The target is a DUF6974 domain-containing protein from a SAR116 cluster bacterium.

Target sequence: MKSSLINHTVVEFPSEELLELRKRQLLEVSDEFFAKASKMGLLRYTISKIWNKTEAHKLCFTFEYKDEKSYKDCQKFIEQWAKTTDKSSVPRKAFANRGVIIADYNSD

Starting minibinder sequence: MESEEDFKEFFEVLMRDEVRDVVREMAAGEGSEGALEDRLKAIESFAELLAKERGYEDLIDELLEKVEKRMEEYYEEFLEEYRRRNQ

Computed backbone of the complex, before any changes:
């Protein structure tokens, strides 16, 4: 099954300590998050730590959605998830980049 | 598989997401003048392109007619929410 839409979001933190705190919070609930979101058409979800900028404290999120319906369903779920199970007061800035996948290659 | 209603709802969610991003960027000190207008123009262009690609050309005028009003409504909603959280 191929993804058609992508959200690539970079999240910046004021310090490495706050990044590590948020990372820990995220990993506590990420299995449950994906288990639920994948049923709505989220095909791939990654969280990565940006390592090659020593003065930057950034996590990078990738969301790949099957189609427009899946994007709609997932985003509604994500909004509620962020208000409940994954509510966090850790200060951060998010910069979302939303795209349409025009070429998609997988080794499998 | 997808209905006209699902396609319209996709754009409602998209508009809401884009406006939320604008407000969040502004609250974080990263806002730029005209950011909401830029996102509005981007959504209008995308709606036309995607509607043509998905076979919903008949919906383009309806979608474009509503974009500015809907995004301004979401903008006021998120600004009000932000102010309440910071009291």
């Amino acid at each position: 099954m191929k993804s058609s839409l992508i959200n690539h979001t970079v999240v910046e933190f004021p310090s490495e300590e706050l990044l590590e705190l948020r990372k820990r919070q995220l990993l506590e609930v990420s299995d449950e998050f994906f288990a639920k979101a994948s049923k709505m058409g989220l095909l791939r979800y990654t969280i990565s730590k940006i390592w090659n900028k020593t003065e930057a404290h950034k996590l990078c999120f990738t969301f790949e959605y099957k189609d427009e319906k899946s994007y709609k369903d997932c985003q509604k779920f994500i909004e509620q998830w962020a208000k409940t199970t994954d509510k966090s007061s850790v200060p951060r800035k998010a910069f979302a980049n939303r795209g349409v996948i025009i070429a998609d290659y997988n080794s499998d | 598989m997808e209905s006209e209603e699902d396609f319209k709802e996709f754009f409602e969610v998209l508009m809401r997401d884009e406006v939320r991003d604008v407000v969040r960027e502004m609250a974080a000190g990263e806002g730029s003048e005209g950011a909401l207008e830029d996102r509005l123009k981007a959504i209008e262009s995308f709606a036309e392109l995607l509607a043509k690609e998905r076979g919903y050309e008949d919906l383009i005028d309806e979608l474009l007619e509503k974009v500015e009003k809907r995004m301004e409504e979401y903008y006021e909603e998120f600004l009000e929410e932000y102010r309440r959280r910071n009291q």

The structures and binding effects described here are a model's predictions, plausible estimates rather than measurements.

The first mutant carries R16W. In the starting design, which serves as the baseline, R16 lies in the binder's first helix and forms a salt bridge with the target's E79. The mutant is a poorer predicted binder, and the model cannot place it on the target with confidence. Tryptophan is bulky and uncharged, so it probably makes a poor substitute for a flexible cation facing a carboxylate.

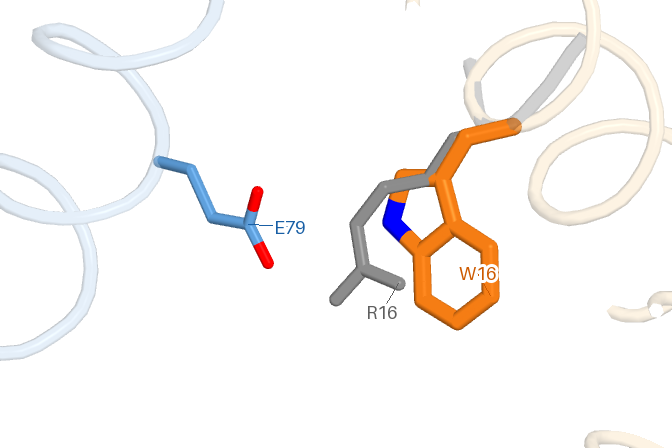
R16W beside the target's E79, with the old side chain in gray, the new one in orange and target residues in blue. The close-ups each come from a single predicted structure, whose polar contacts are dashed; some don't hold up in repeat predictions, and the text doesn't count them.

D17N alters the next position, where the aspartate hydrogen-bonds to Y71 and Q75 on a target helix. This mutant scores below the baseline, with no reliable docked arrangement. Asparagine has nearly the same shape, but it is neutral and replaces an acceptor oxygen with a donor group. The site seems to depend on the carboxylate itself.

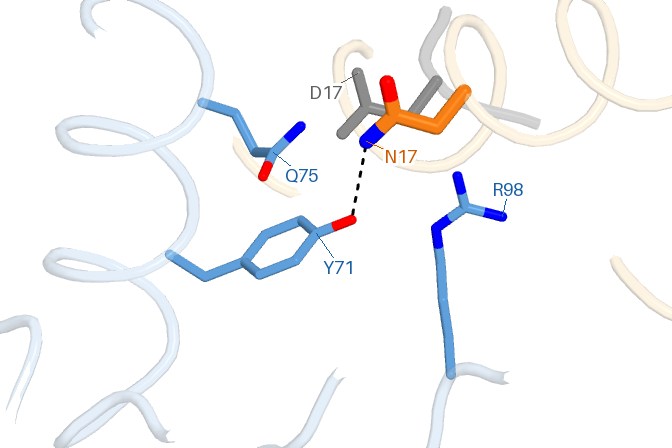
D17N with the target's Y71, Q75 and R98.

In the binder's third helix, E81I replaces a glutamate that only grazes the target's K83. Predicted binding is essentially unchanged. The isoleucine makes no lasting contact with the target. Elsewhere, the binder's A28 gains a backbone hydrogen bond to the target's K93, while the binder's R20 loses its salt bridge to E79 and lies near the target's like-charged R98. These shifts may cancel or may matter little, and E81 is not kept or lost to any clear effect.

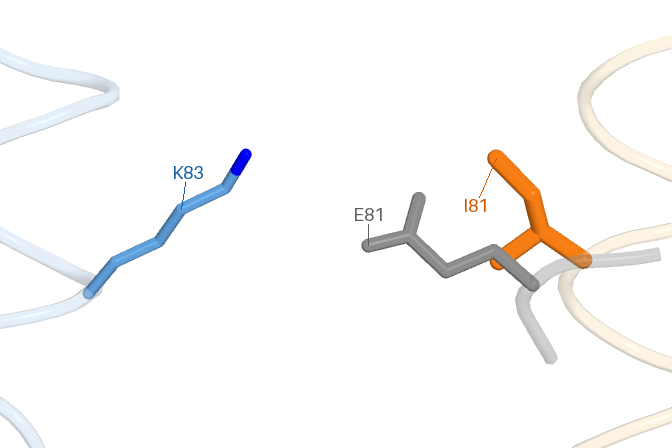
E81I with the target's K83.

A28S adds a hydroxyl to a first-helix alanine that rests against K93, on a target strand. The mutant scores about level with the baseline. Serine only brushes the lysine, and is probably too short to reach a useful hydrogen-bonding partner.

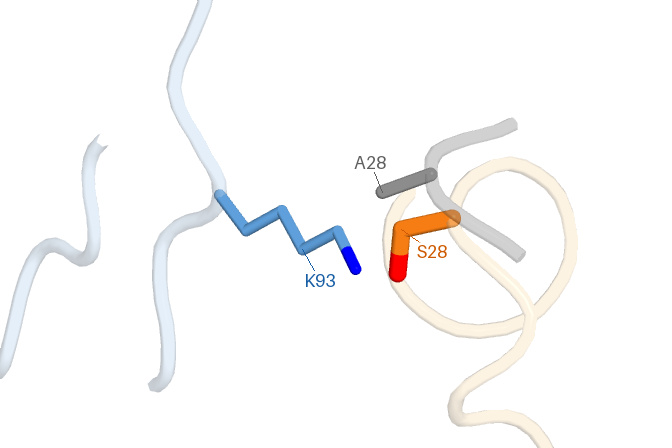
A28S next to the target's K93.

The substitution V13L enlarges a first-helix valine nestled against the target's K72, Q75 and K76. The result is a poorer predicted binder whose position on the target is uncertain. Leucine is also hydrophobic, but it is longer and branches farther from the backbone, which may be more than the space between the helices allows.

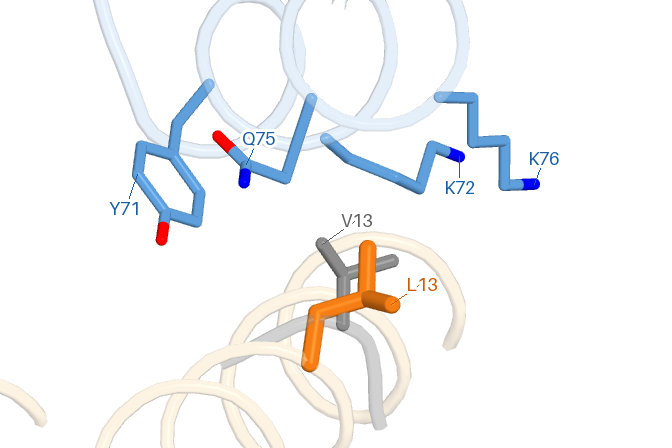
V13L among the target's Y71, K72, Q75 and K76.

E25Q removes the charge from a first-helix residue in slight contact with the target's A94 and F95. The score hardly moves. Glutamine touches the same residues just as lightly, suggesting that the charge does little here. The starting design remains the baseline.

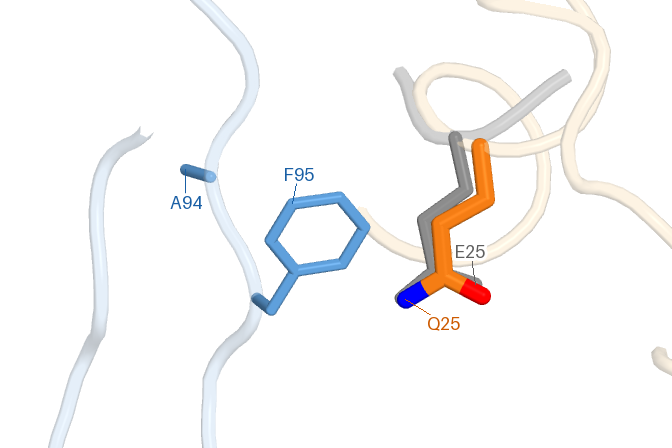
E25Q with the target's A94 and F95.

D17S returns to the binder aspartate that hydrogen-bonds to the target's Y71 and Q75. This mutant falls below the baseline, and the model finds no convincing way to dock it. Serine has a polar group but lacks the reach and charge of aspartate. Since asparagine is also unfavorable, polarity alone appears insufficient at this position.

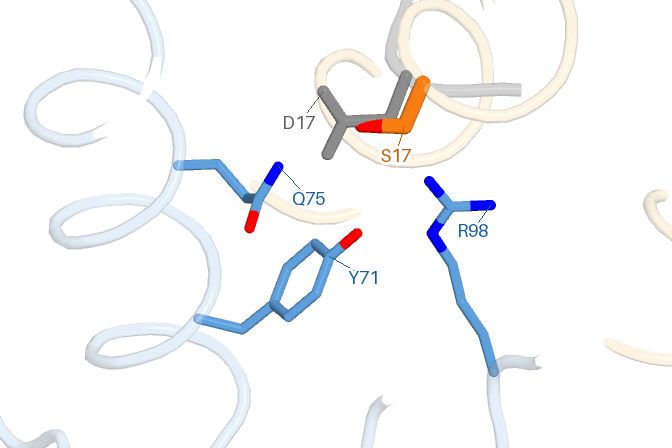
D17S with the target's Y71, Q75 and R98.

One helical turn farther along, D21Q replaces an aspartate that forms a salt bridge with R98 on the target's strand. The mutant is a poorer predicted binder, and its placement is unreliable. A neutral amide cannot balance the arginine's charge, so loss of the ion pair is the likely cause, though the extra length could contribute.

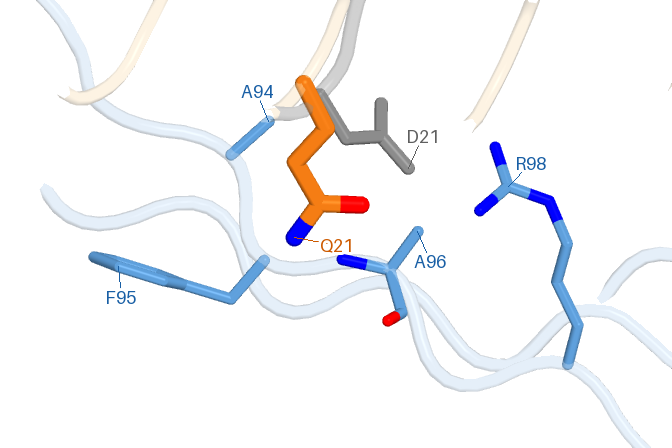
D21Q with the target's A94, F95, A96 and R98.

A28Q puts a longer polar side chain in place of the alanine lying against the target's K93. It scores above the baseline. Q28 keeps that contact, makes a backbone hydrogen bond with K93, and hydrogen-bonds to the backbone of the target's A94. The binder's R24 also settles against A94 and bonds to its backbone. Glutamine probably succeeds by reaching main-chain groups of the strand that alanine and serine side chains cannot. This mutant becomes the baseline.

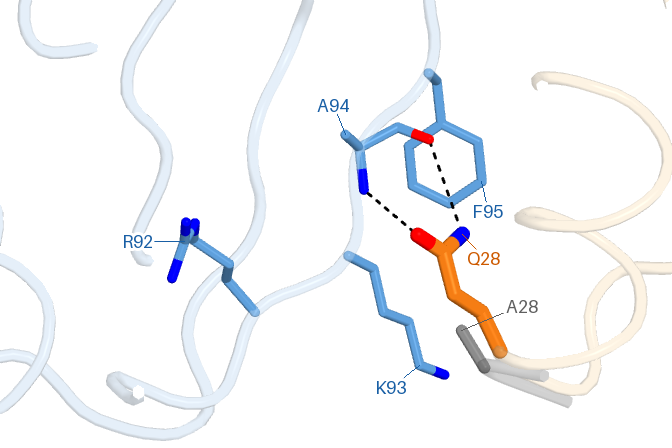
A28Q along the target's R92, K93, A94 and F95.

In the loop after the binder's first helix, E30S shortens a glutamate that pairs with the target's K93 and leans on F95. Predicted binding stays about the same. Serine retains the F95 contact, but the salt bridge disappears, as does a distant contact between the binder's D6 and the target's K69. An ion pair from a loop at the interface's edge may be worth little, since water competes for both partners. E30 stays in the baseline.

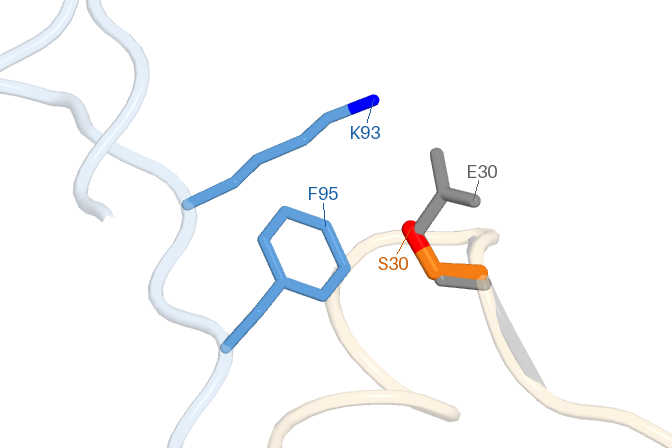
E30S with the target's K93 and F95.

E9K reverses the charge of a first-helix glutamate that lies against the target's K72 and forms a salt bridge with it. The mutant scores far below the baseline and has no dependable binding geometry. The substitution probably both removes an attraction and adds a repulsion, because the target presents K72 and K76 on this face.

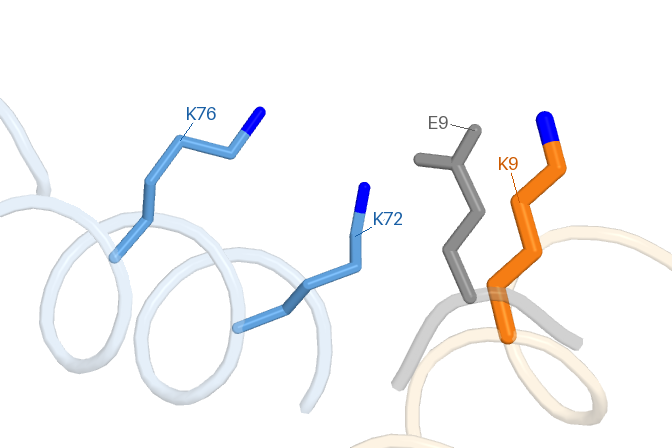
E9K facing the target's K72 and K76.

The neighboring binder residue, F10, fits against the target's L5, E68 and Y71, and F10H exchanges its ring for an imidazole. This is a poorer predicted binder, which the model cannot dock with any certainty. Histidine is smaller and more polar, and likely covers the nonpolar surfaces of L5 and Y71 less well.

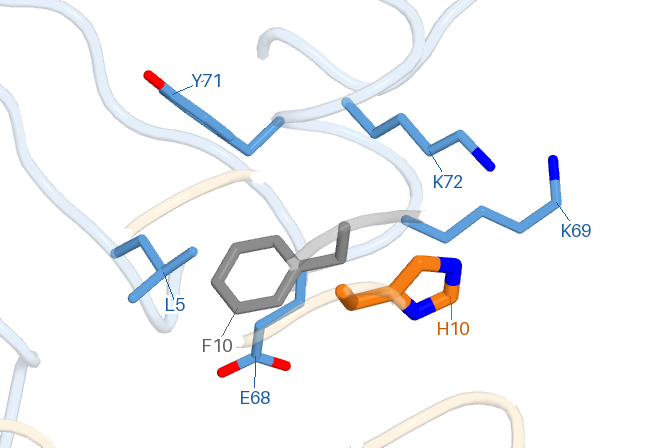
F10H surrounded by the target's L5, E68, K69, Y71 and K72.

V19A trims a first-helix valine that has no persistent contact with the target. The mutant scores above the baseline. Alanine does not engage the target either, and the binder's R24 loses its hydrogen bond to the backbone of the target's A94, so the contacts do not explain the gain. Alanine's greater helix propensity is one possible cause. V19A joins A28Q in the baseline.

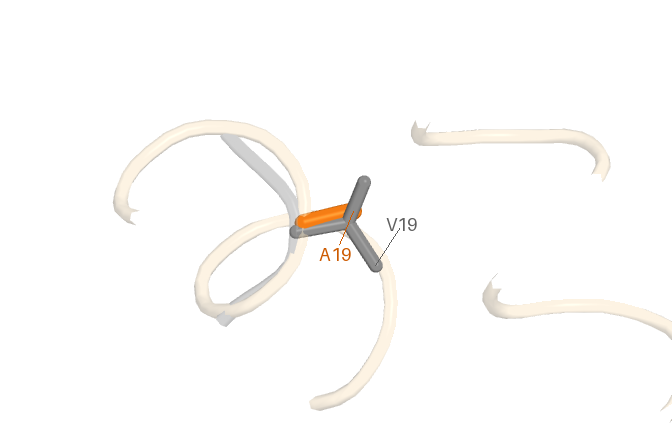
V19A, with no target residue close enough to be drawn.

Near the binder's N terminus, E2V replaces a loop glutamate that also lacks a steady partner on the target. A better predicted binder results. V2 sits against the target's D67 and E68, and the binder's D6 gains close contact with the target's K72. Valine probably helps by supplying packing surface while removing a negative charge near acidic residues. The substitution is carried forward.

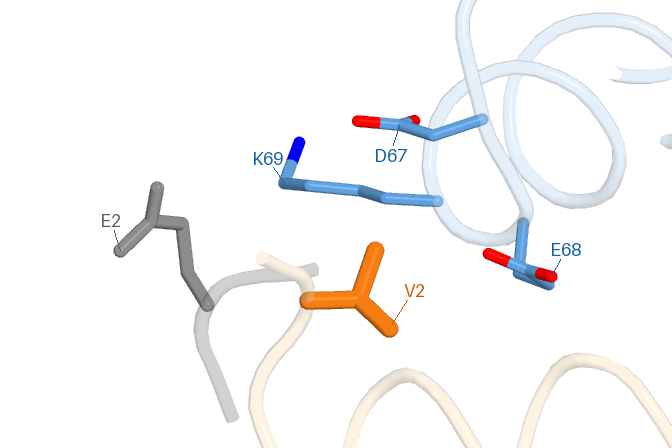
E2V with the target's D67, E68 and K69.

F46I, in the binder's second helix, replaces an aromatic ring that contacts the target's V100. The mutant is again a better predicted binder. I46 keeps the V100 contact, the binder's L50 shifts from the target's E68 to V100, and the binder's V13 now meets the target's Y71. The smaller side chain may let both helices seat more snugly, bringing nonpolar surfaces together. The baseline now includes F46I.

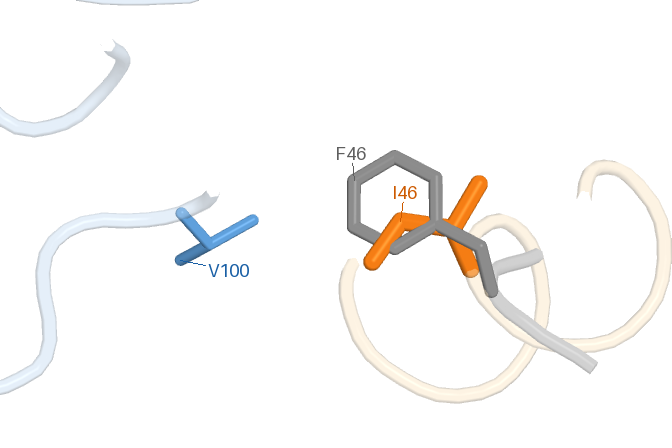
F46I against the target's V100.

L49Y changes a second-helix leucine that makes no sustained contact with the target. The mutant scores on a par with the baseline. Tyrosine reaches the target's V100, but the binder's I46 and L50 already cover that residue, so further contact may add little. The substitution is not retained.

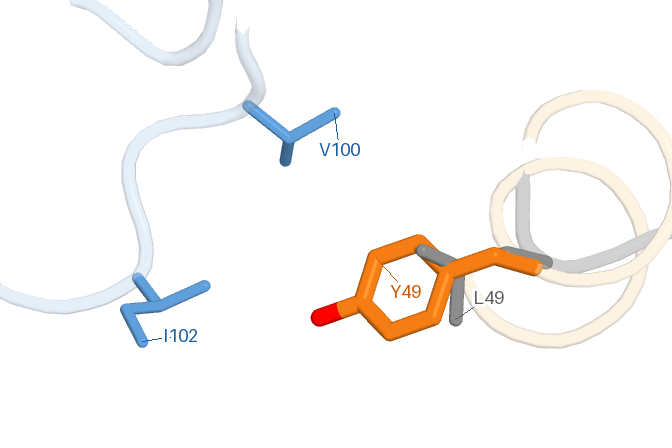
L49Y with the target's V100 and I102.

The best design overall combines E2V, V19A, A28Q and F46I, and is a far better predicted binder than the starting design, with a confidently modelled interface.

Final sequence: MVSEEDFKEFFEVLMRDEARDVVREMAQGEGSEGALEDRLKAIESIAELLAKERGYEDLIDELLEKVEKRMEEYYEEFLEEYRRRNQ

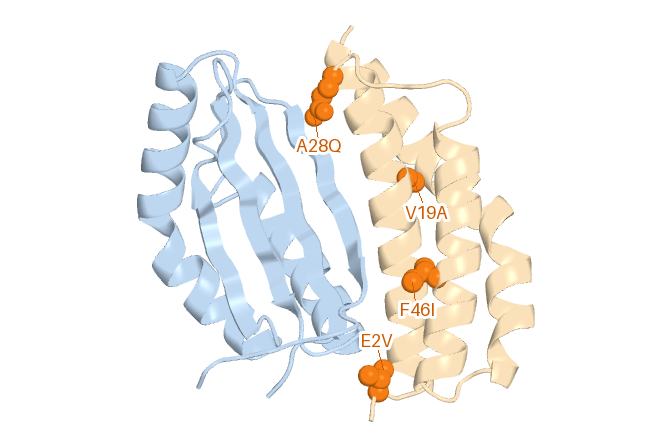
The whole final complex, with the target in pale blue, the binder in pale orange and the side chains that differ from the start as orange spheres.

The predictions favor a binder whose first helix matches the target's helical face in both charge and shape. They call for an acid at binder position 9 opposite K72, a carboxylate at 17 for Y71 and Q75, an acid at 21 for R98, and arginine at 16 opposite E79. Among these polar contacts, they favor phenylalanine at 10 against the target's L5 and Y71, and a compact valine at 13.

Around this core, the modelled gains come from a small nonpolar residue at binder position 2 beside the target's D67, glutamine at 28 reaching the backbone of A94, and isoleucine at 46 against V100. Alanine at 19 is also favored, for reasons that remain unclear. Binder positions 25, 30, 49 and 81 tolerate the substitutions tried without benefiting from them. The changes to avoid are neutralizing the central charged residues, enlarging V13, making F10 more polar and, above all, placing a positive charge opposite the target's K72.